Interviewer: The target is a TonB C-terminal domain-containing protein from Betaproteobacteria.

Target sequence: MSSPPKTKEQSAETGPLNKSTSIAAAPAAAPASTQQASGGSNSWEGKILARLERFRRYPTASRIRGDEGVAYLRIKINREGQVLAAKLERSSGVPALDRAALEALERAAPLPRIPPERPDEAELLVPFEYFIN

Starting minibinder: GETVDEKEARILRELRRRYREILRAYRRGAHGPGARRAERRAFRRLKRAGFLALVASQMAGLSTEQYFRVADLYERFARELVREVRETRRAA

Modelled complex:
Amino acid sequence: MSSPPKTKEQSAETGPLNKSTSIAAAPAAAPASTQQASGGSNSWEGKILARLERFRRYPTASRIRGDEGVAYLRIKINREGQVLAAKLERSSGVPALDRAALEALERAAPLPRIPPERPDEAELLVPFEYFIN
Amino acid sequence: GETVDEKEARILRELRRRYREILRAYRRGAHGPGARRAERRAFRRLKRAGFLALVASQMAGLSTEQYFRVADLYERFARELVREVRETRRAA
């Protein structure tokens, strides 16, 4: 328990989820760099990102005003991809974009299933970026 | 063992390396008939690299403060890529 030492450093104690939290077994997450260097990625994390992007909508009023930023949601999901908890960990600086991120998460649920080699709950900090290009 | 601080440094180095690769690839395609495809590909690749760096940060046990240092670098690169694309379009 060590928040401290031994065991961890970790952070592994990030909490209630337990040590190596949600993606500990990510040998499949063997550093993202390795997978990117090898070519395309079909990792579970990549599938989550792709699904969230599918449901992200840039609010029209925000686009017209030129609002930009990144909202960070801390989400907890179960094996079936259902969202057990979500909270805004860091605001984009624009309330409308923060709301849009929460709404996008709601529309995207359920997220891709957690692979069997990973724990049956996962906690992720997920960026929702809003940039006009 | 690698310490948590060393893991953070490695993740930051990896994200910088990937961004440079993405930017170079974008620049190779930015002035040809596939310019818009090059733009979309660059943004897609950067979003993936940033998200995976943040996932790696969680797996490495980085504190929330360390995680957001990685996130800040990602945001800086995202804004830089937007500026690069805008400047390239204006010069075209």

Every structure and binding outcome here is a computed prediction, not an experimental measurement.

What does K47→R do in the binder?

Designer: The modelled interaction stays about the same. Lysine, on the binder's second helix, forms salt bridges with target E53 and E129 but sits near the like-charged target R56. Arginine only grazes target K19 and E53 in a shifted pose. The contacts leave unclear why losing those bridges costs so little. The starting design remains the baseline.

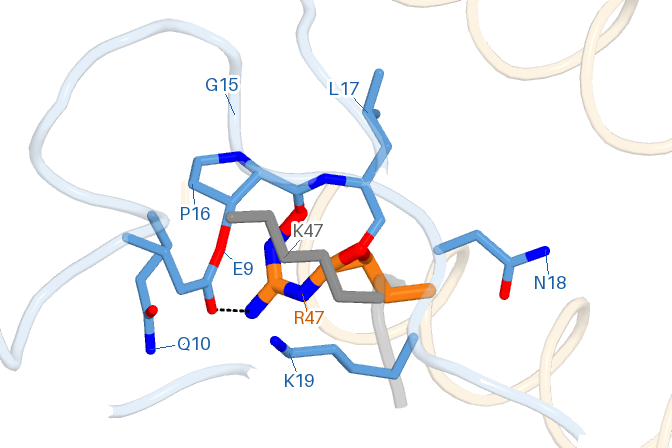
K47→R, with the old side chain in gray, the new one in orange and target residues, including N18 and K19, in blue. Throughout, dashed lines are the polar contacts of just the one model drawn; the description keeps to bonds found in a majority of the models.

Interviewer: What about R89→T, on the third helix?

Designer: There is no real change in the modelled interaction. Threonine loses arginine's hydrogen bond to the backbone of target N133. As the pose moves, binder T64 gains one to target R74, which may compensate. We keep the baseline.

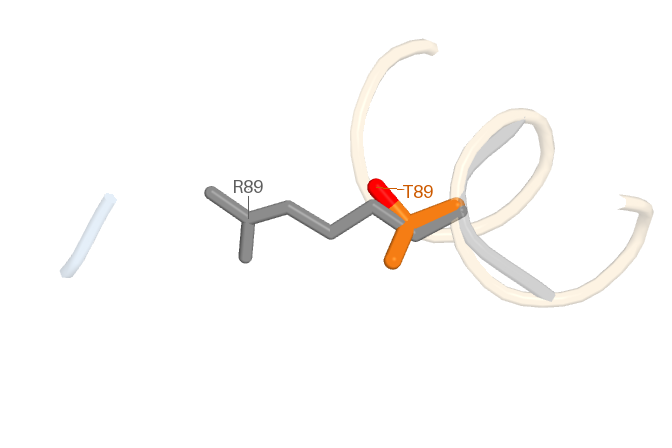
R89→T, with the old binder overlaid on the new pose and no target residue near enough to draw.

Interviewer: And A71→F, on the same helix?

Designer: The modelled interaction gets weaker. Both side chains rest against target Y72, but the binder shifts, and its F51 loses target V126 and P127. The ring may be too bulky for a spot where alanine fits, so alanine stays.

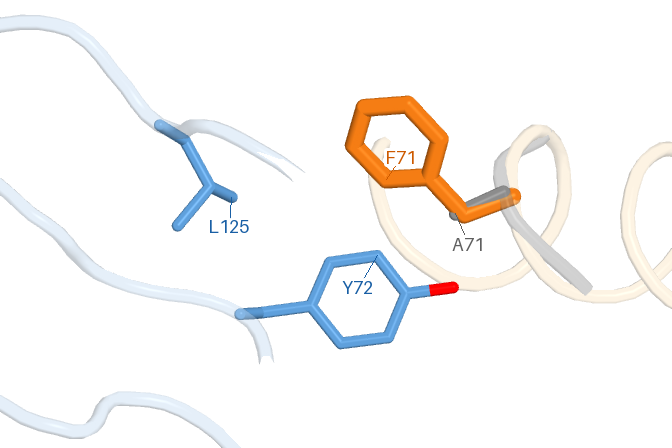
A71→F beside target Y72 and L125, with the old binder overlaid on the new pose.

Interviewer: How does R79→Y fare?

Designer: It leaves the modelled interaction much as it was, and we don't keep it. Tyrosine lies against target F131, as arginine does, so an aromatic partner seems to offer no net advantage here. The pose also shifts, breaking the salt bridge between binder K47 and target E129.

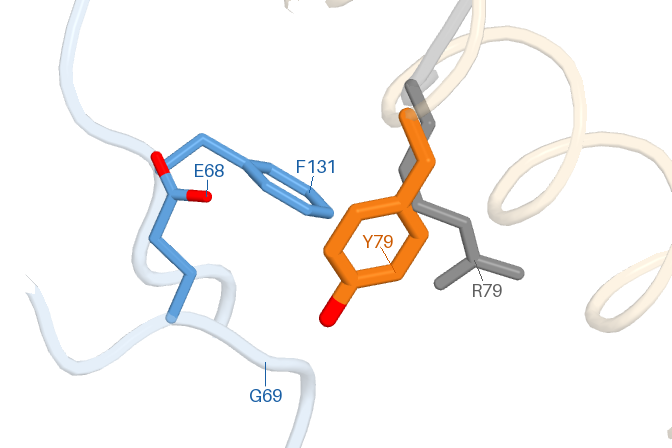
R79→Y with target E68, G69 and F131.

Interviewer: What happens with Y74→R?

Designer: The modelled interaction holds roughly steady. Tyrosine's hydrogen bond to target E129 becomes a salt bridge, but its packing against target P127 goes, and binder K47 loses its own bridge to that glutamate. One charge pair apparently just replaces another, and the baseline stands.

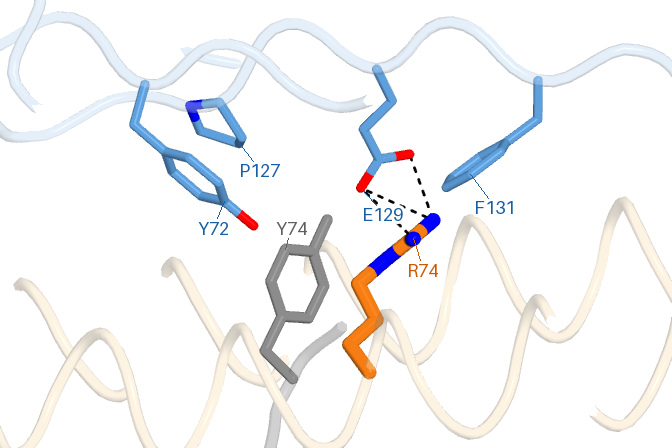
Y74→R among target Y72, P127, E129 and F131.

Interviewer: What does M59→R do on the second helix?

Designer: It makes the modelled interaction stronger. Methionine hardly reaches the target, whereas arginine lies against target E45 and forms a salt bridge with it. That pairing probably outweighs having the positive target R118 nearby. In the adjusted pose, binder T64 also hydrogen-bonds to target R74. This candidate becomes the baseline.

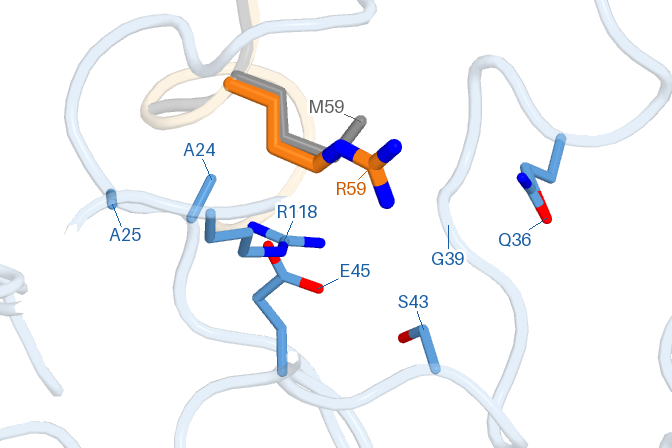
M59→R near target S43, E45 and R118, with the old binder overlaid on the new pose.

Interviewer: And Y67→D, on the third helix?

Designer: The modelled interaction gets stronger, so we carry it forward. Tyrosine contacts target Y72 and L125 and hydrogen-bonds to the latter's backbone. Aspartate still touches that leucine and makes a salt bridge with target R74. The charge pair is a plausible cause, though the pose shifts too, bringing binder F51 against target E45 and V126.

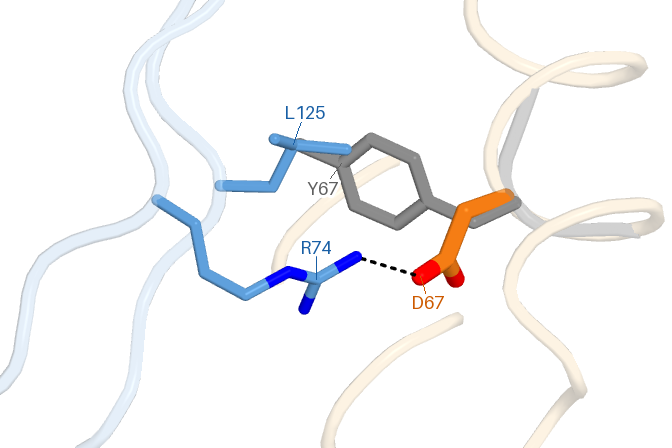
Y67→D with target R74 and L125, the old binder overlaid on the new pose.

Interviewer: What comes of Q58→N?

Designer: The modelled interaction is essentially unchanged. Asparagine is one carbon shorter and loses glutamine's packing against target E123, but it keeps the hydrogen bond to that residue's backbone. Either amide seems to serve at this second-helix position, and the baseline keeps glutamine.

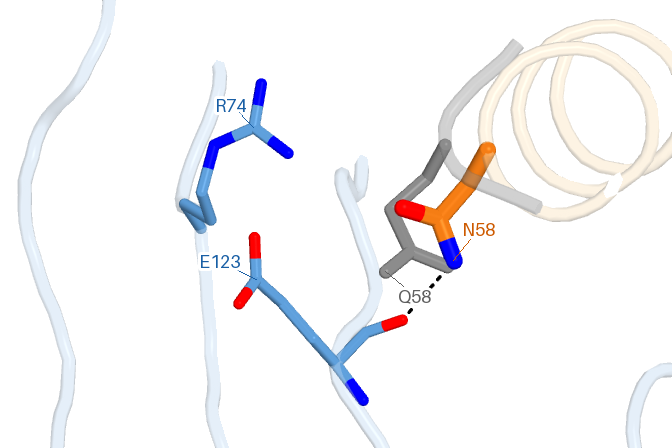
Q58→N beside target R74 and E123.

Interviewer: How about R48→T + Q58→N + A60→Y + E75→V?

Designer: Together they leave the modelled interaction about level. Binder T48 loses arginine's hydrogen bonds to the backbone of target G39 and G40. Binder N58 keeps its backbone bond, and position 60 has no lasting contact either way. Binder V75 packs against target V70 and Y72 but cannot hydrogen-bond to the tyrosine as glutamate does. Elsewhere one salt bridge forms and another breaks, so gains and losses may cancel. None is carried forward.

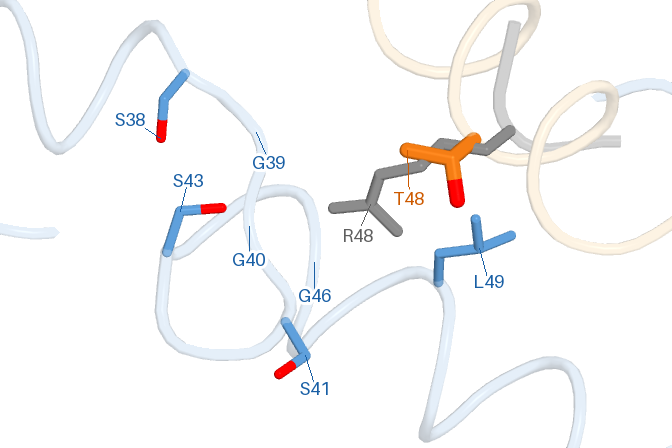
R48→T near target G39, G40, S41 and L49.

Interviewer: What does L54→F do alone?

Designer: It weakens the modelled interaction. Leucine, on the second helix, sits against target Y72 and P127, and phenylalanine keeps both while adding target L125. The pose shifts, with binder R48 trading target S41 for L49. These contacts don't explain the decline. The baseline is retained.

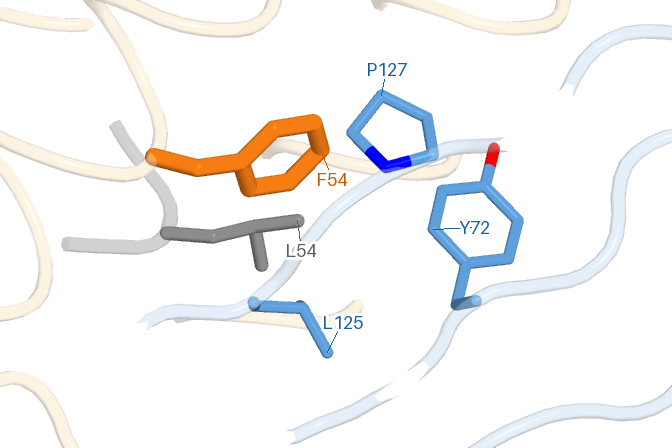
L54→F with target Y72, L125 and P127.

Interviewer: And R10→V + L54→F + F68→Q + A78→S?

Designer: This candidate's modelled interaction about matches the baseline's. Binder position 10, on the first helix, makes no steady contact, and F54 again touches target Y72, L125 and P127. Binder Q68 exchanges broad aromatic packing for a hydrogen bond to target R90, while S78 only brushes target F131, where alanine sits closely. Binder K47 regains its bridge to target E129. The individual effects can't be separated, and we keep the baseline.

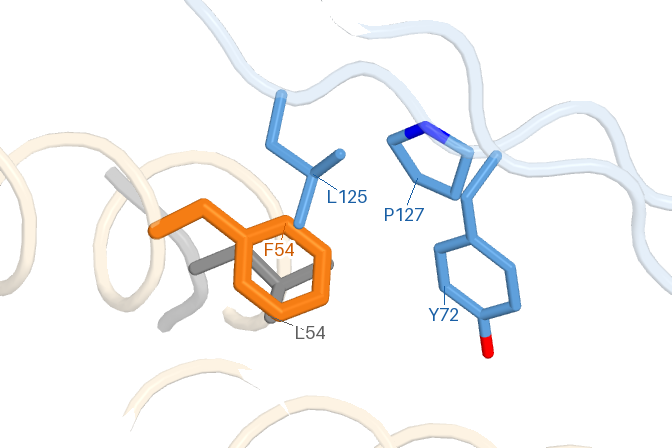
L54→F in the combined candidate, beside target Y72, L125 and P127.

Interviewer: What about L52→D + L54→F + Q58→N + D67→Y?

Designer: With these, the modelled interaction gets stronger, and all four enter the baseline. Binder D52 drops leucine's contact with target E45, and binder F54 lies against target Y72 and P127. Binder N58 now packs beside target L124 and hydrogen-bonds to the backbone of target L125 instead of E123. The restored binder Y67 gives up the salt bridge to target R74, but bonds to that same backbone and packs against target Y72 and L125.

Separately, F54 weakens the modelled interaction, N58 is neutral and Y67 does less well than aspartate. That suggests the mutations depend on one another in the shifted pose, although D52 is never examined alone.

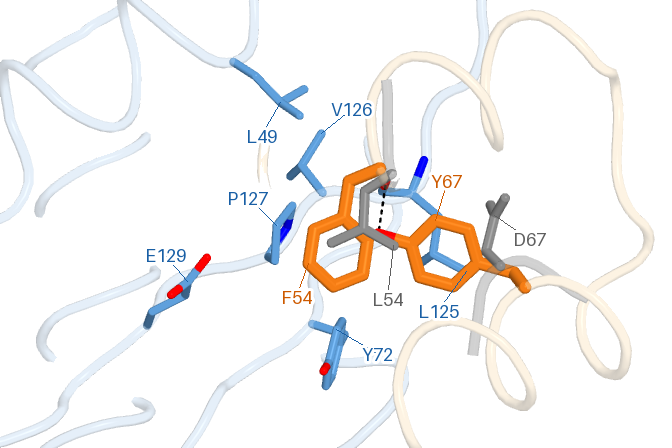
L54→F + D67→Y near target Y72, L125 and P127, with the old binder overlaid on the new pose.

Interviewer: How does F43→M + R59→K + Y67→S + F68→L compare?

Designer: The modelled interaction comes out weaker. Binder M43 scarcely reaches target N133, which phenylalanine packs against. Binder K59 stays beside target E45 without the salt bridge, S67 loses tyrosine's packing and backbone bond, and L68 keeps target R90 but loses Y72, E89 and L125. Thinner packing and lost polar contacts probably share the blame. We discard the set.

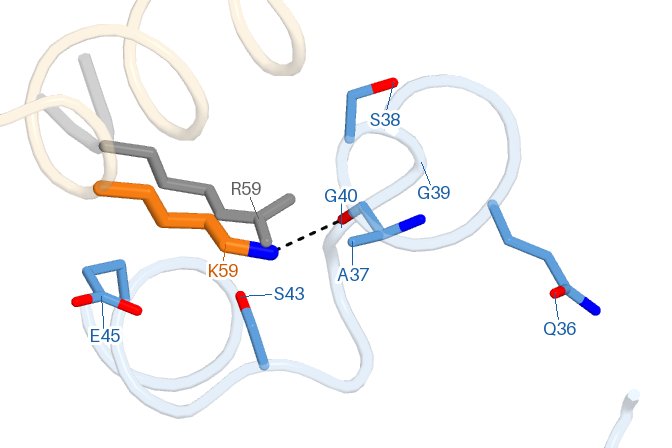
R59→K near target G40, S43 and E45.

Interviewer: And R48→S + V55→K + A71→I + Y74→K?

Designer: The modelled interaction gets much weaker, so the baseline stands. Binder V55 nestles against target G40, E45 and G46, while lysine only skims that area. Binder I71 adds bulk against target Y72 and L125. Binder S48 gains a hydrogen bond to the backbone of target G39, and binder K74 bridges to target E129 as binder K47 loses that bridge. Enlarging the compact residues at 55 and 71 may displace the binder, but no single mutation is isolated.

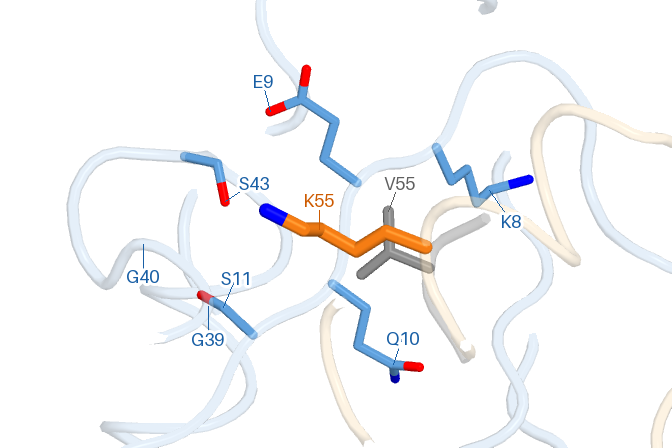
V55→K near target G39, G40 and S43, with the old binder overlaid on the new pose.

Interviewer: What does F43→L do?

Designer: It makes little difference to the modelled interaction. Despite a shift in pose, leucine rests against target N133 as phenylalanine does, so this second-helix contact doesn't appear to need a ring. The baseline keeps phenylalanine.

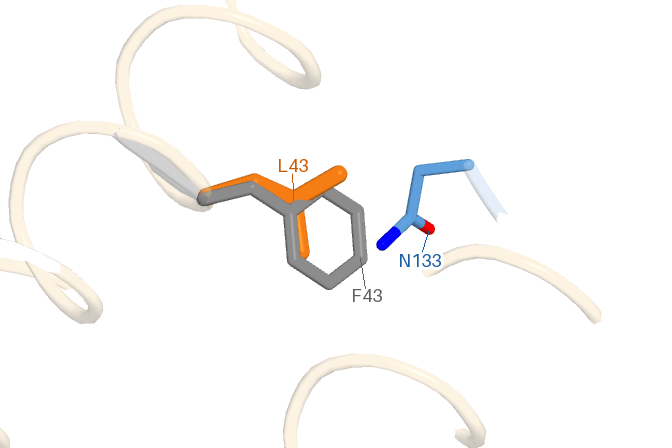
F43→L beside target N133, with the old binder overlaid on the new pose.

Interviewer: And K47→Y?

Designer: The modelled interaction is about as strong as before. Tyrosine replaces lysine's salt bridges to target E53 and E129 with packing against both and a hydrogen bond to the former. It also removes a positive charge near target R56, which may offset the loss. Lysine stays.

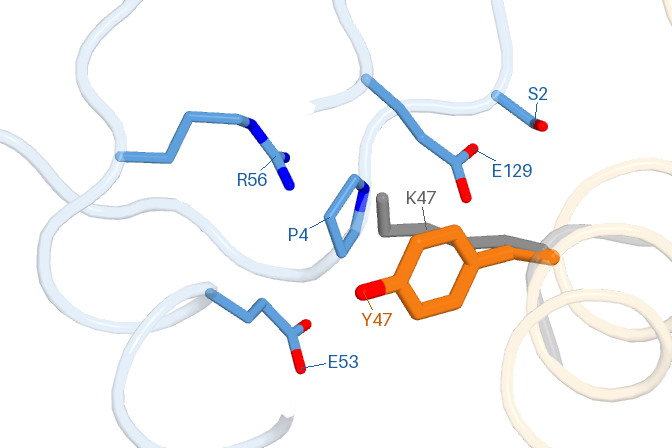
K47→Y with target E53, R56 and E129.

Interviewer: Which design is best overall?

Designer: The one carrying L52→D + L54→F + Q58→N + M59→R relative to the start, with position 67 back at tyrosine. Its modelled interaction is much stronger than the starting design's, and its interface is predicted with confidence.

Final sequence: GETVDEKEARILRELRRRYREILRAYRRGAHGPGARRAERRAFRRLKRAGFDAFVASNRAGLSTEQYFRVADLYERFARELVREVRETRRAA

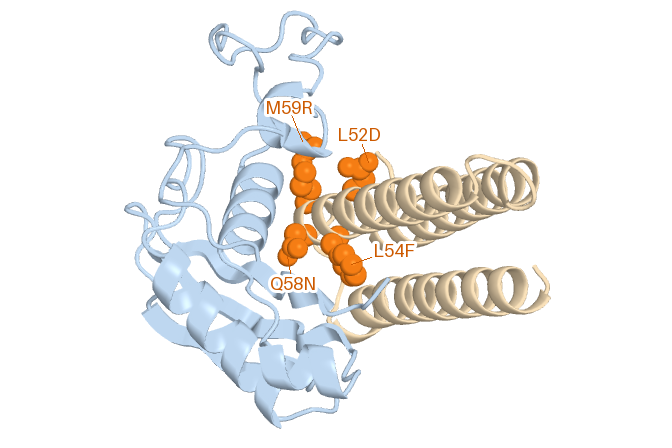
The whole final complex, with the target pale blue, the binder pale orange and side chains that differ from the start as orange spheres.

Interviewer: So what does this target want from a binder?

Designer: The predictions favor an interface carried by the second and third helices. Aromatic binder residues F54, Y67 and F68 cover the target patch around Y72, L125 and P127, while binder N58 and Y67 hydrogen-bond to the backbone of target L125. That arrangement is favored as a set, alongside binder D52; in another context, aspartate at 67 does better, pairing with target R74.

Binder F51 and V55 supply hydrophobic packing around target G46. The clearest single preference is arginine at binder position 59, opposite target E45. Binder K47 and D72 add salt bridges, though positions 43 and 47 tolerate some other side chains.

The predictions argue against a bulky ring at binder position 71 and against introducing F54 alone. More tentatively, since the evidence comes from combined mutations, they disfavor lysine at 55 and stripping the rings from 67 and 68 together.